Nanobody variants against an Actinomycetes carrier domain-containing protein

Target, a carrier domain-containing protein from Actinomycetes (possibly one domain of it): MTAPEAQVDTELRPRVVEAMTEVIARLSERDGPVTEDMDMADELGLSSSLGLELLLEVEERLGVQIDVENMRTDELRTVGQLATFIASHCRPW

Starting nanobody, numbered sequentially along the chain: EVQLVESGGGLVQPGGSLTLSCAASGFTISDAVLAWYRQAPGKKRELVAYITSSGSPNYMKSVKGRFTISRDNAKNSVYLQMNSLRAEDTAVYYCAAFRFGGLSFYWGQGTLVTVSS

Structure prediction before any mutation:
């Protein structure tokens, strides 16, 4: 309902997903695929420190600043959930 | 309600030192990654340092050897010892916490550090 405060950029979101999956594969040194429905902690084994590194690398790859100031997020557990957040909460830098 | 409150900022001469503190409430920091970011006016926010839940620190290249991040889980607090301060260290410094499982972000309100001769 209140999604109006943050609209998902549908052209950006696929680029976010692609960047995330590539970065996760490299950071976790995985051989298997990384898909949107995977839980980042439970299925992909990402630590909180690797999660931070993921965000920093996505910002650099896409040339965006993710708006995490004042973020009091609930649960962003899967790759797709975080991709949706990023695609609705960032701006070019 | 989760809160992170920074303190310890101020005016200091080049070469001086400051200790920043960040007190957490509304959650226990023991399983969190704690970080310090900084942002100068008109500049991109940048990570300065972080410390894992097990106590392993990591630093940006520009501050390594001058800054030390530490945590005190009993006091629910994280600290940034800043030595050999330079004019380019002038910024608002923000405390942040990241928790595993749901990837939660929490941010403080910031504390101003000004390094000026």
């Amino acid at each position: 309902m209140t999604a109006p405060e943050a609209q998902v950029d549908t052209e950006l979101r696929p680029r976010v997903v692609e960047a995330m999956t590539e970065v996760i594969a490299r950071l976790s040194e995985r051989d298997g695929p990384v898909t949107e429905d995977m839980d980042m902690a439970d299925e992909l084994g990402l630590s909180s420190s690797l999660g931070l590194e993921l965000l920093l690398e996505v910002e650099e790859r896409l040339g965006v600043q993710i708006d995490v100031e004042n973020m009091r997020t609930d649960e962003l557990r899967t790759v797709g959930q975080l991709a949706t957040f990023i695609a609705s909460h960032c701006r070019p830098w | 309600e989760v809160q992170l409150v920074e303190s310890g900022g101020g005016l200091v001469q080049p070469g001086g030192s400051l200790t920043l503190s960040c007190a957490a409430s509304g959650f226990t920091i023991s399983d969190a990654v704690l970080a310090w970011y900084r942002q100068a006016p008109g500049k991109k926010r940048e990570l300065v340092a972080y410390i894992t839940s097990s106590g392993s620190p990591n630093y940006m290249k520009s501050v390594k050897g001058r800054f030390t991040i530490s945590r005190d889980n009993a006091k629910n607090s994280v600290y940034l010892q800043m030595n050999s301060l330079r004019a380019e260290d002038t910024a608002v410094y923000y405390c942040a916490a990241f928790r595993f499982g749901g990837l939660s972000f929490y941010w403080g309100q910031g504390t101003l550090v000004t390094v000026s001769s």

Every structure and binding outcome here is a prediction from a modelled interface, not a measurement.

Trial 1 made F100->L and L103->F in the binder's CDR3 and ranked better than the start. L100 kept the old contacts with target L46 and S48, including a backbone hydrogen bond to S48, and added A41 and S47. Binder L103 had only grazed the target, whereas F103 settled against target M40, G51, L55, M71, L76 and L82. The larger ring probably filled this hydrophobic pocket better, though either substitution could have contributed. The variant became the current lead.

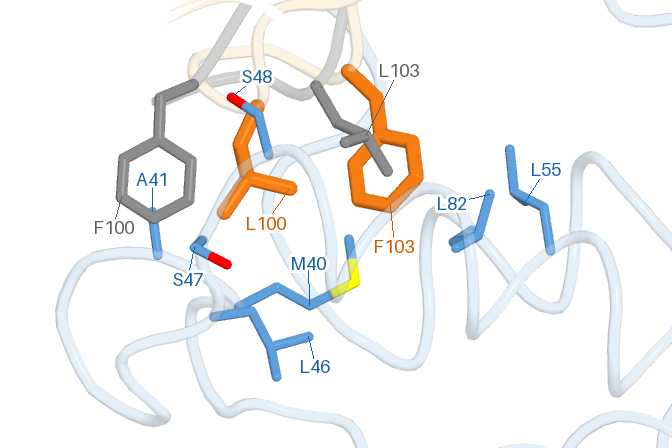
F100->L and L103->F near target M40, L46, S48 and L82, with old side chains gray, new ones orange and target residues blue. The close-ups each come from a single predicted structure, whose polar contacts are dashed; the text follows the consensus of the predictions, so the two can differ.

Trial 2, F98->Y with G102->M, gave a predicted loss. Binder F98 had rested on target S48, G51 and L52, while G102 had brushed target R72, T73 and L76. The added hydroxyl or the methionine may have crowded the loop, but the variant could not be placed reliably.

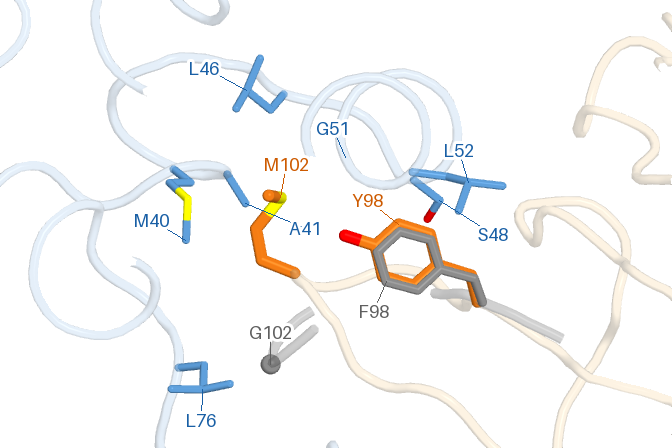
F98->Y and G102->M near target S48, G51, L52 and L76.

Trial 3 paired F98->T with L100->R and ranked far worse than the current lead. Its pose was uncertain. Threonine presumably covered less of target L52 than the ring had, and arginine put a charge where leucine had met the nonpolar target A41 and L46.

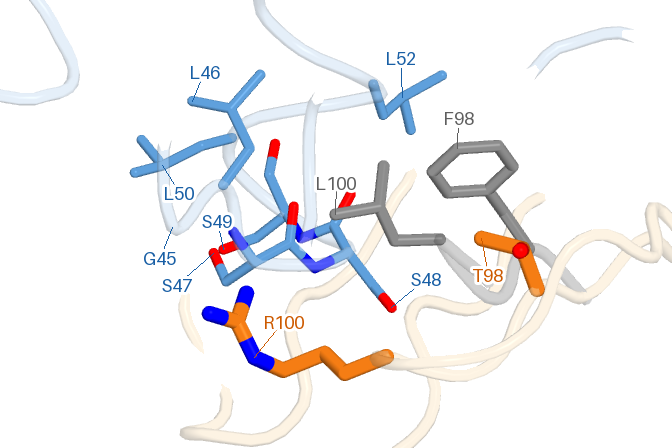
L100->R and F98->T, overlaid on the earlier pose, near target L46, S48 and L52.

In trial 4, R99->P, L100->Q and F103->N brought a large predicted loss. Binder R99 had only skimmed target S48, but L100 and F103 had both covered hydrophobic surface. No dependable pose emerged. Polar amides probably suited that surface poorly, and proline may have distorted the loop.

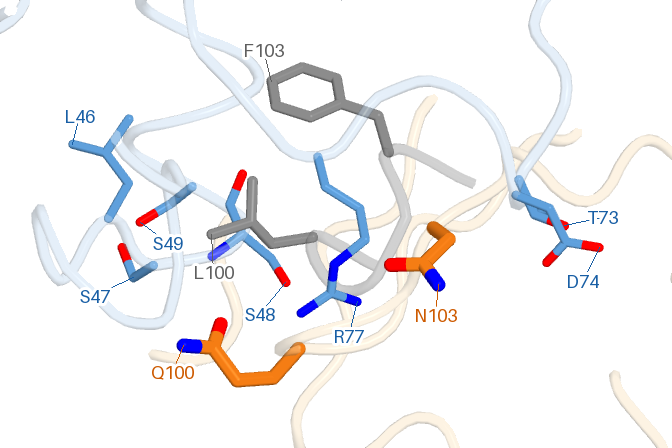
F103->N and L100->Q, overlaid on the earlier pose, near target L46, S48 and T73.

Trial 5 combined F98->Q and F103->M and was predicted to bind far worse. It removed two rings, one from target L52 and one from the pocket around target M40, L76 and L82. The new contacts were unresolved, but flexible chains may have fitted these sites less snugly.

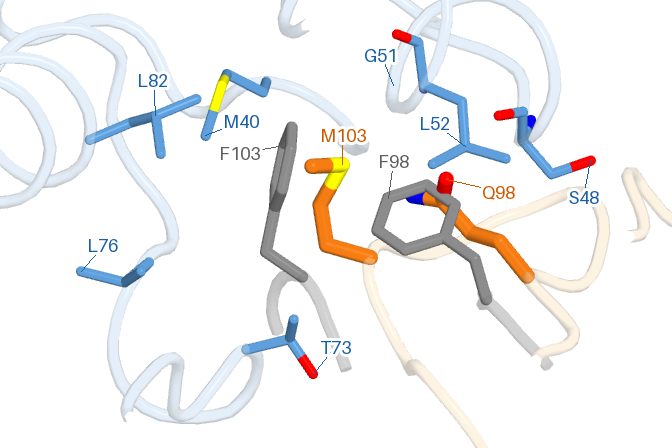
F103->M and F98->Q near target M40, L52, L76 and L82.

With F98->R, L100->I and F105->L, trial 6 ranked worse. Binder F105 had lain against target L52, L55, V68 and M71, a nonpolar patch that leucine might cover less fully. The new charge at 98 or the branching at 100 could also have mattered, and the pose was too uncertain to tell.

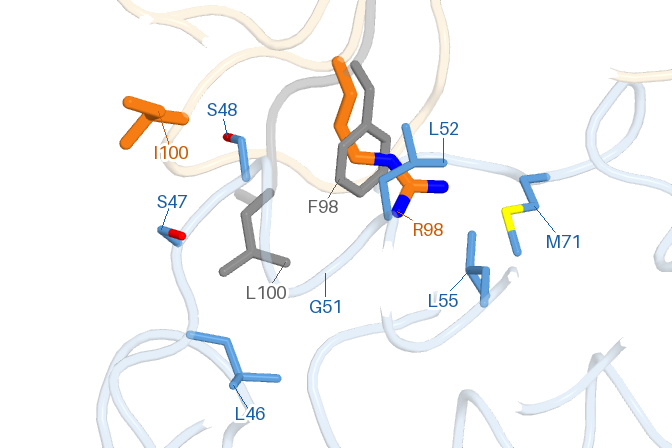
L100->I and F98->R, overlaid on the earlier pose, near target L46, S48 and L52.

Trial 7 introduced F98->R, R99->P and L100->E, and the predicted loss was large. Charged residues replaced the hydrophobic ones that had met target L52 and L46. Burying charge is costly and proline restricts the backbone, though without a reliable pose both explanations remained inferences.

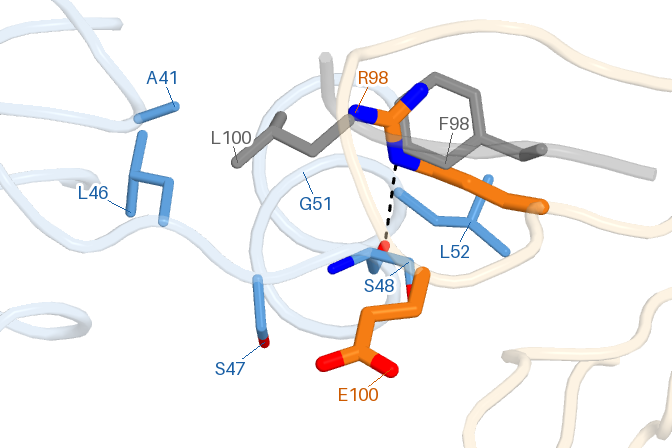
F98->R and L100->E near target A41, L46, S48 and L52.

Trial 8, S104->R with F105->L, was predicted to bind worse. Binder S104 had sat against target T73, and the variant's placement was unclear. Arginine may have been repelled by nearby target R72, or the ring at binder position 105 may have been missed.

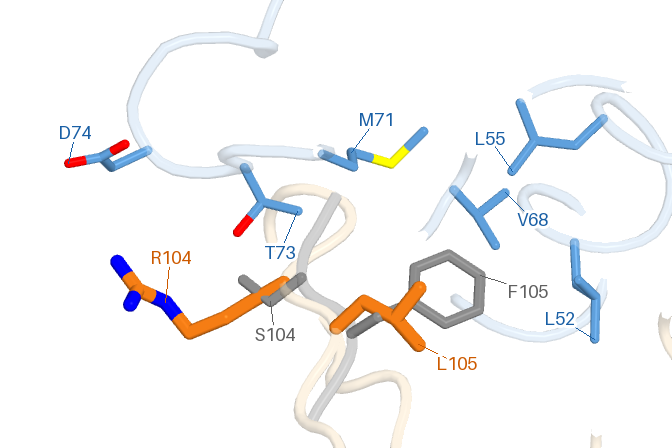
F105->L and S104->R near target L55, V68, M71 and T73.

Trial 9 made L100->I, F103->L and F105->M and ranked far worse. All three positions had touched nonpolar target residues and all stayed hydrophobic, yet no trustworthy pose resulted. This suggested that side-chain size and shape mattered as well as hydrophobicity.

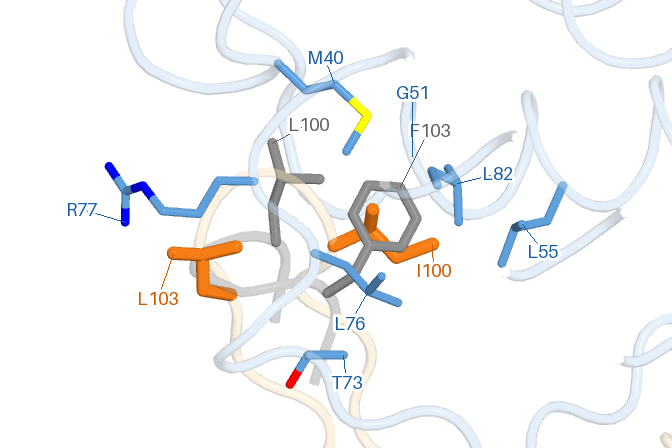
L100->I and F103->L near target M40, L55, L76 and L82.

For trial 10, V33->Y, F98->I and L100->N produced a predicted loss. Binder V33, in CDR1, had nestled against target S48, S49 and L52, where tyrosine may have been too bulky. With the pose unsettled, this could not be separated from the two CDR3 substitutions.

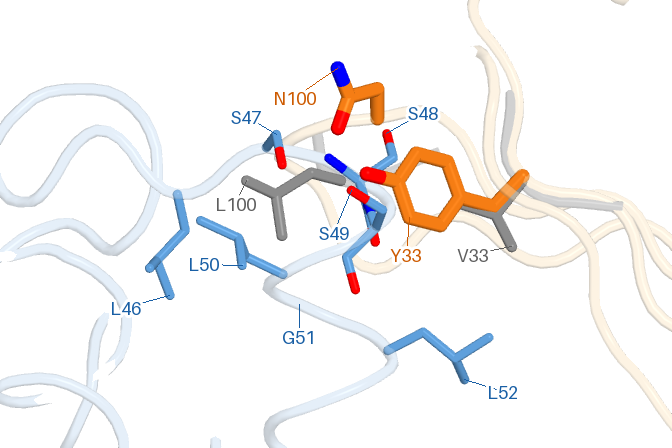
L100->N and V33->Y, overlaid on the earlier pose, near target S48, S49 and L52.

Trial 11 paired P57->T with F105->L and ranked worse. Binder P57, in CDR2, had made no lasting target contact, and the variant's contacts were uncertain. Poorer coverage of target L52, L55, V68 and M71 by L105 seemed the likelier cause, although removing proline could have loosened CDR2.

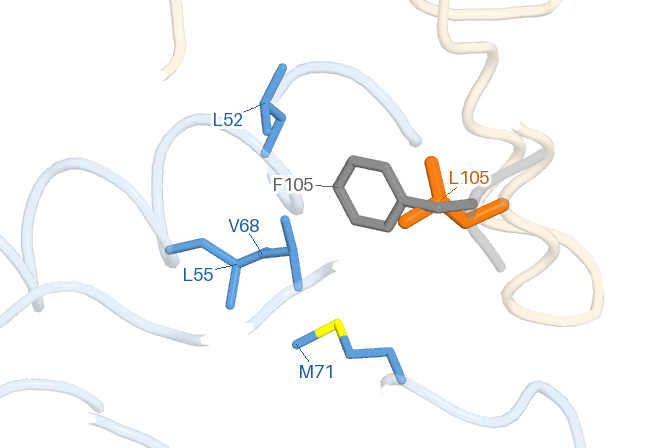
F105->L, overlaid on the earlier pose, near target L52, L55, V68 and M71.

In trial 12, L100->E, F103->W and F105->K gave a large predicted loss. Two hydrophobic contact residues became charged, and tryptophan may have been too large for the pocket at target M40, L76 and L82. There was no firm pose to distinguish these possibilities.

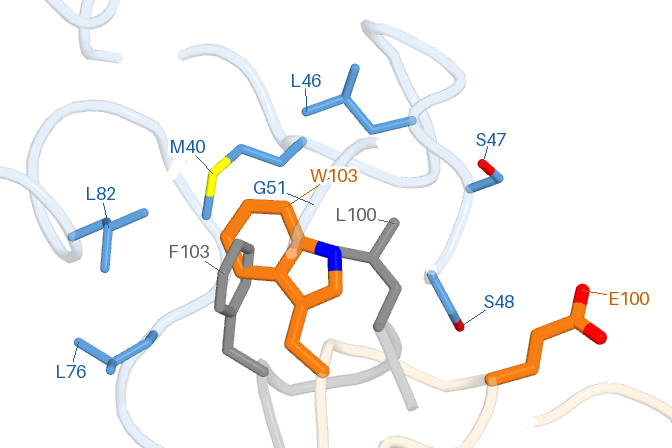
F103->W and L100->E, overlaid on the earlier pose, near target M40, L46, L76 and L82.

Trial 13, F98->N with L100->N, was predicted to bind worse. The new contacts could not be assigned, but short polar side chains probably failed to replace the hydrophobic cover over target L52 and L46.

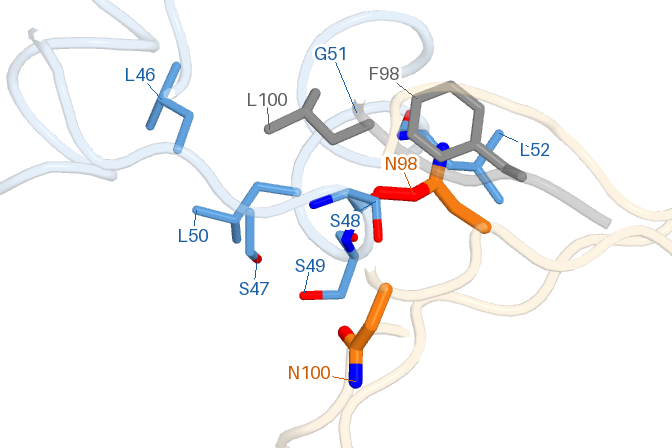
F98->N and L100->N near target L46, S48, G51 and L52.

Trial 14 combined Y50->G, F103->V and F105->D and ranked far worse. Binder Y50, in CDR2, had leaned on target L52 and L56. The variant had no clear placement. Removing three rings probably left gaps, and aspartate was a poor chemical match for the patch around target L55 and V68.

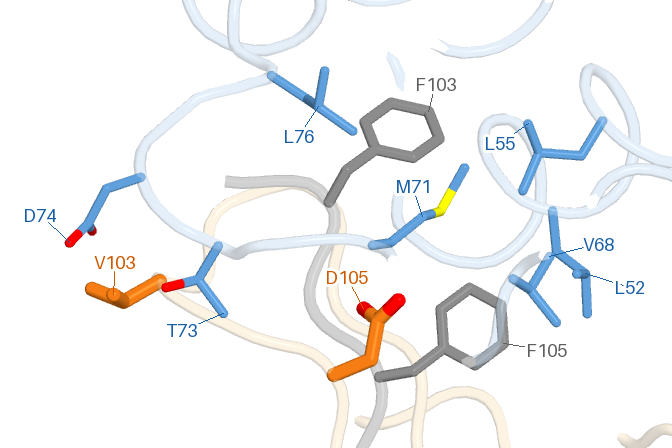
F103->V and F105->D, overlaid on the earlier pose, near target L55, V68, M71 and L76.

In trial 15, A32->F and S104->M gave a large predicted gain. Binder position 32, in CDR1, had no persistent target contact before or after, while M104 lay against target R72 where serine had met T73. Elsewhere, binder Y50 gained contact with target S49 and E53, and binder R45 traded a backbone hydrogen bond to target Q65 for packing against it. Binder T52 and L100 eased away from target S49 and S47, respectively. These shifts did not clearly explain so large a gain. Both substitutions passed into the current lead.

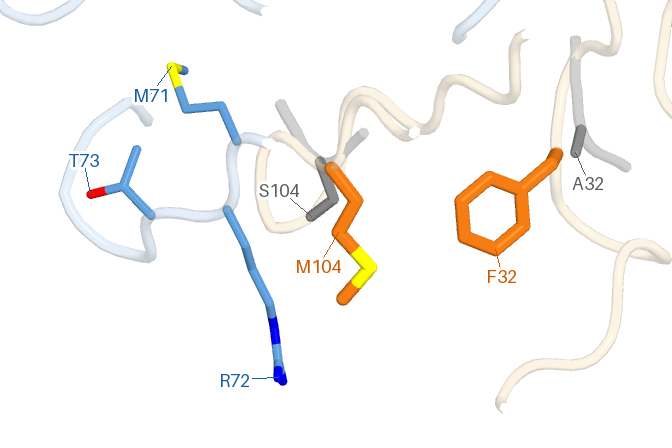
S104->M and A32->F, shown with target M71, R72 and T73.

Trial 16 made M104->Q and F105->K and was predicted to bind far worse than the current lead. Binder M104 had touched target R72, and F105 had covered target L52, L55 and V68 while forming backbone-to-backbone hydrogen bonds with N70 and M71. The pose was unreliable, but lysine on that nonpolar patch could have upset both packing and backbone pairing.

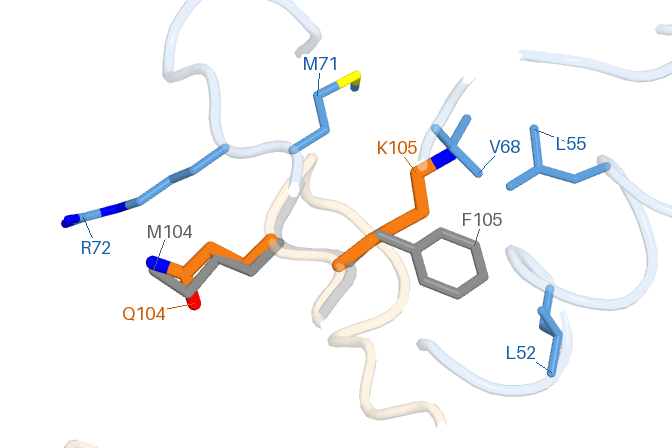
F105->K and M104->Q, overlaid on the earlier pose, near target L52, L55, V68 and R72.

With T52->D, S54->D and M104->S, trial 17 ranked better. In CDR2, binder D52 hydrogen-bonded to target S49, which T52 had only grazed, while position 54 still made no steady contact. The restored S104 lightly touched target M71 and R72. Binder Y106 gained contact with target N70, and binder W107 hydrogen-bonded to the backbone of target V68, although binder R99 came close to the like-charged target R72. The new hydrogen bonds plausibly helped, and methionine at 104 appeared dispensable in this setting. This variant became the current lead.

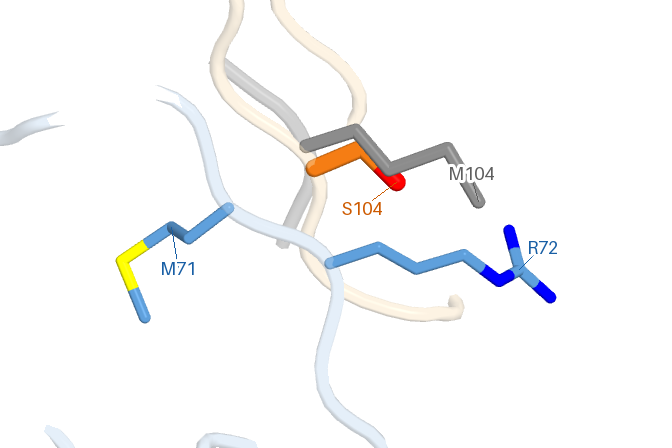
M104->S near target M71 and R72.

Trial 18 introduced V33->Y, Y50->N and F105->S, with a large predicted loss. All three original residues had touched target L52, and binder Y50 had also hydrogen-bonded to target E53. No dependable pose was obtained. Crowding at 33 and the loss of two rings were plausible causes.

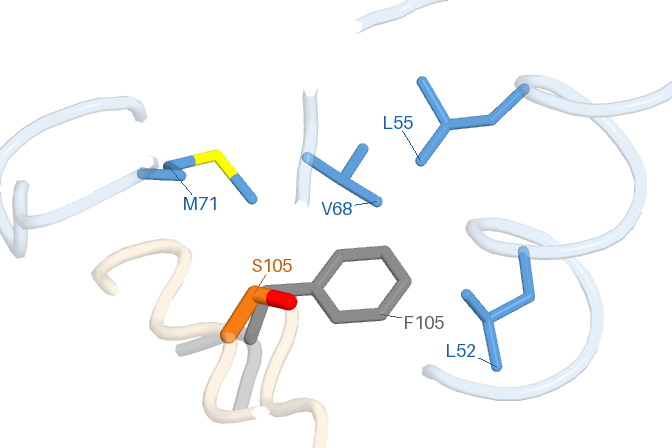
F105->S near target L52, L55, V68 and M71.

The best design overall came from trial 17 and ranked far better than the start. It carried A32->F, T52->D, S54->D, F100->L and L103->F, and its interface was modelled with confidence.

Final nanobody: EVQLVESGGGLVQPGGSLTLSCAASGFTISDFVLAWYRQAPGKKRELVAYIDSDGSPNYMKSVKGRFTISRDNAKNSVYLQMNSLRAEDTAVYYCAAFRLGGFSFYWGQGTLVTVSS

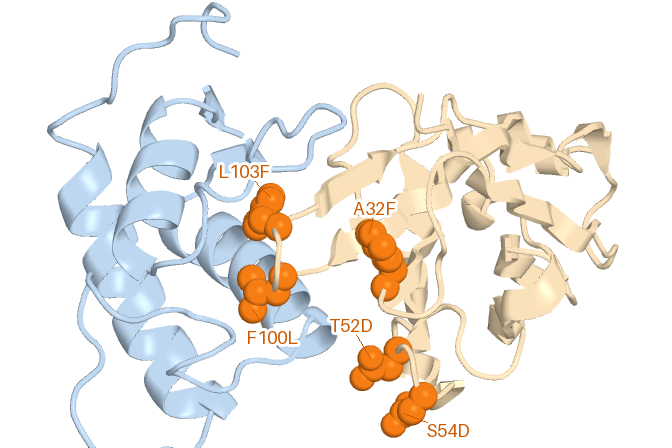
The final complex, with the target pale blue, the binder pale orange and side chains that differ from the start as orange spheres.

Against this target, the predictions favored a hydrophobic CDR3 with three phenylalanines. F98 covered target S48, G51, L52 and L55, F103 sat among target M71, T73, L76 and L82, and F105 lay on target L52, L55 and V68. Leucine at binder position 100 suited the surface at target M40, A41 and L46. The backbones of binder L100, F103 and F105 also hydrogen-bonded to target S48, T73 and M71, respectively, so the loop's shape probably mattered too.

Around this core, the favored binder had a compact V33 against target S48 and S49, an aromatic Y50 reaching target L52 and E53, and a hydrogen-bond acceptor, D52, for target S49. In the framework, K44 and R45 formed salt bridges with target E60 and E59, L47 met target L56, and W107 hydrogen-bonded to target V68 and N70, though none of these was varied. Binder F32 and D54 had no clear direct role.

The predictions disfavored variants with charged or polar residues at 98, 100, 103 or 105, aliphatic replacements for the three rings, proline at 99, tyrosine at 33 or a small residue at 50. Because substitutions always came in groups, these preferences applied more firmly to the overall pattern than to any single position.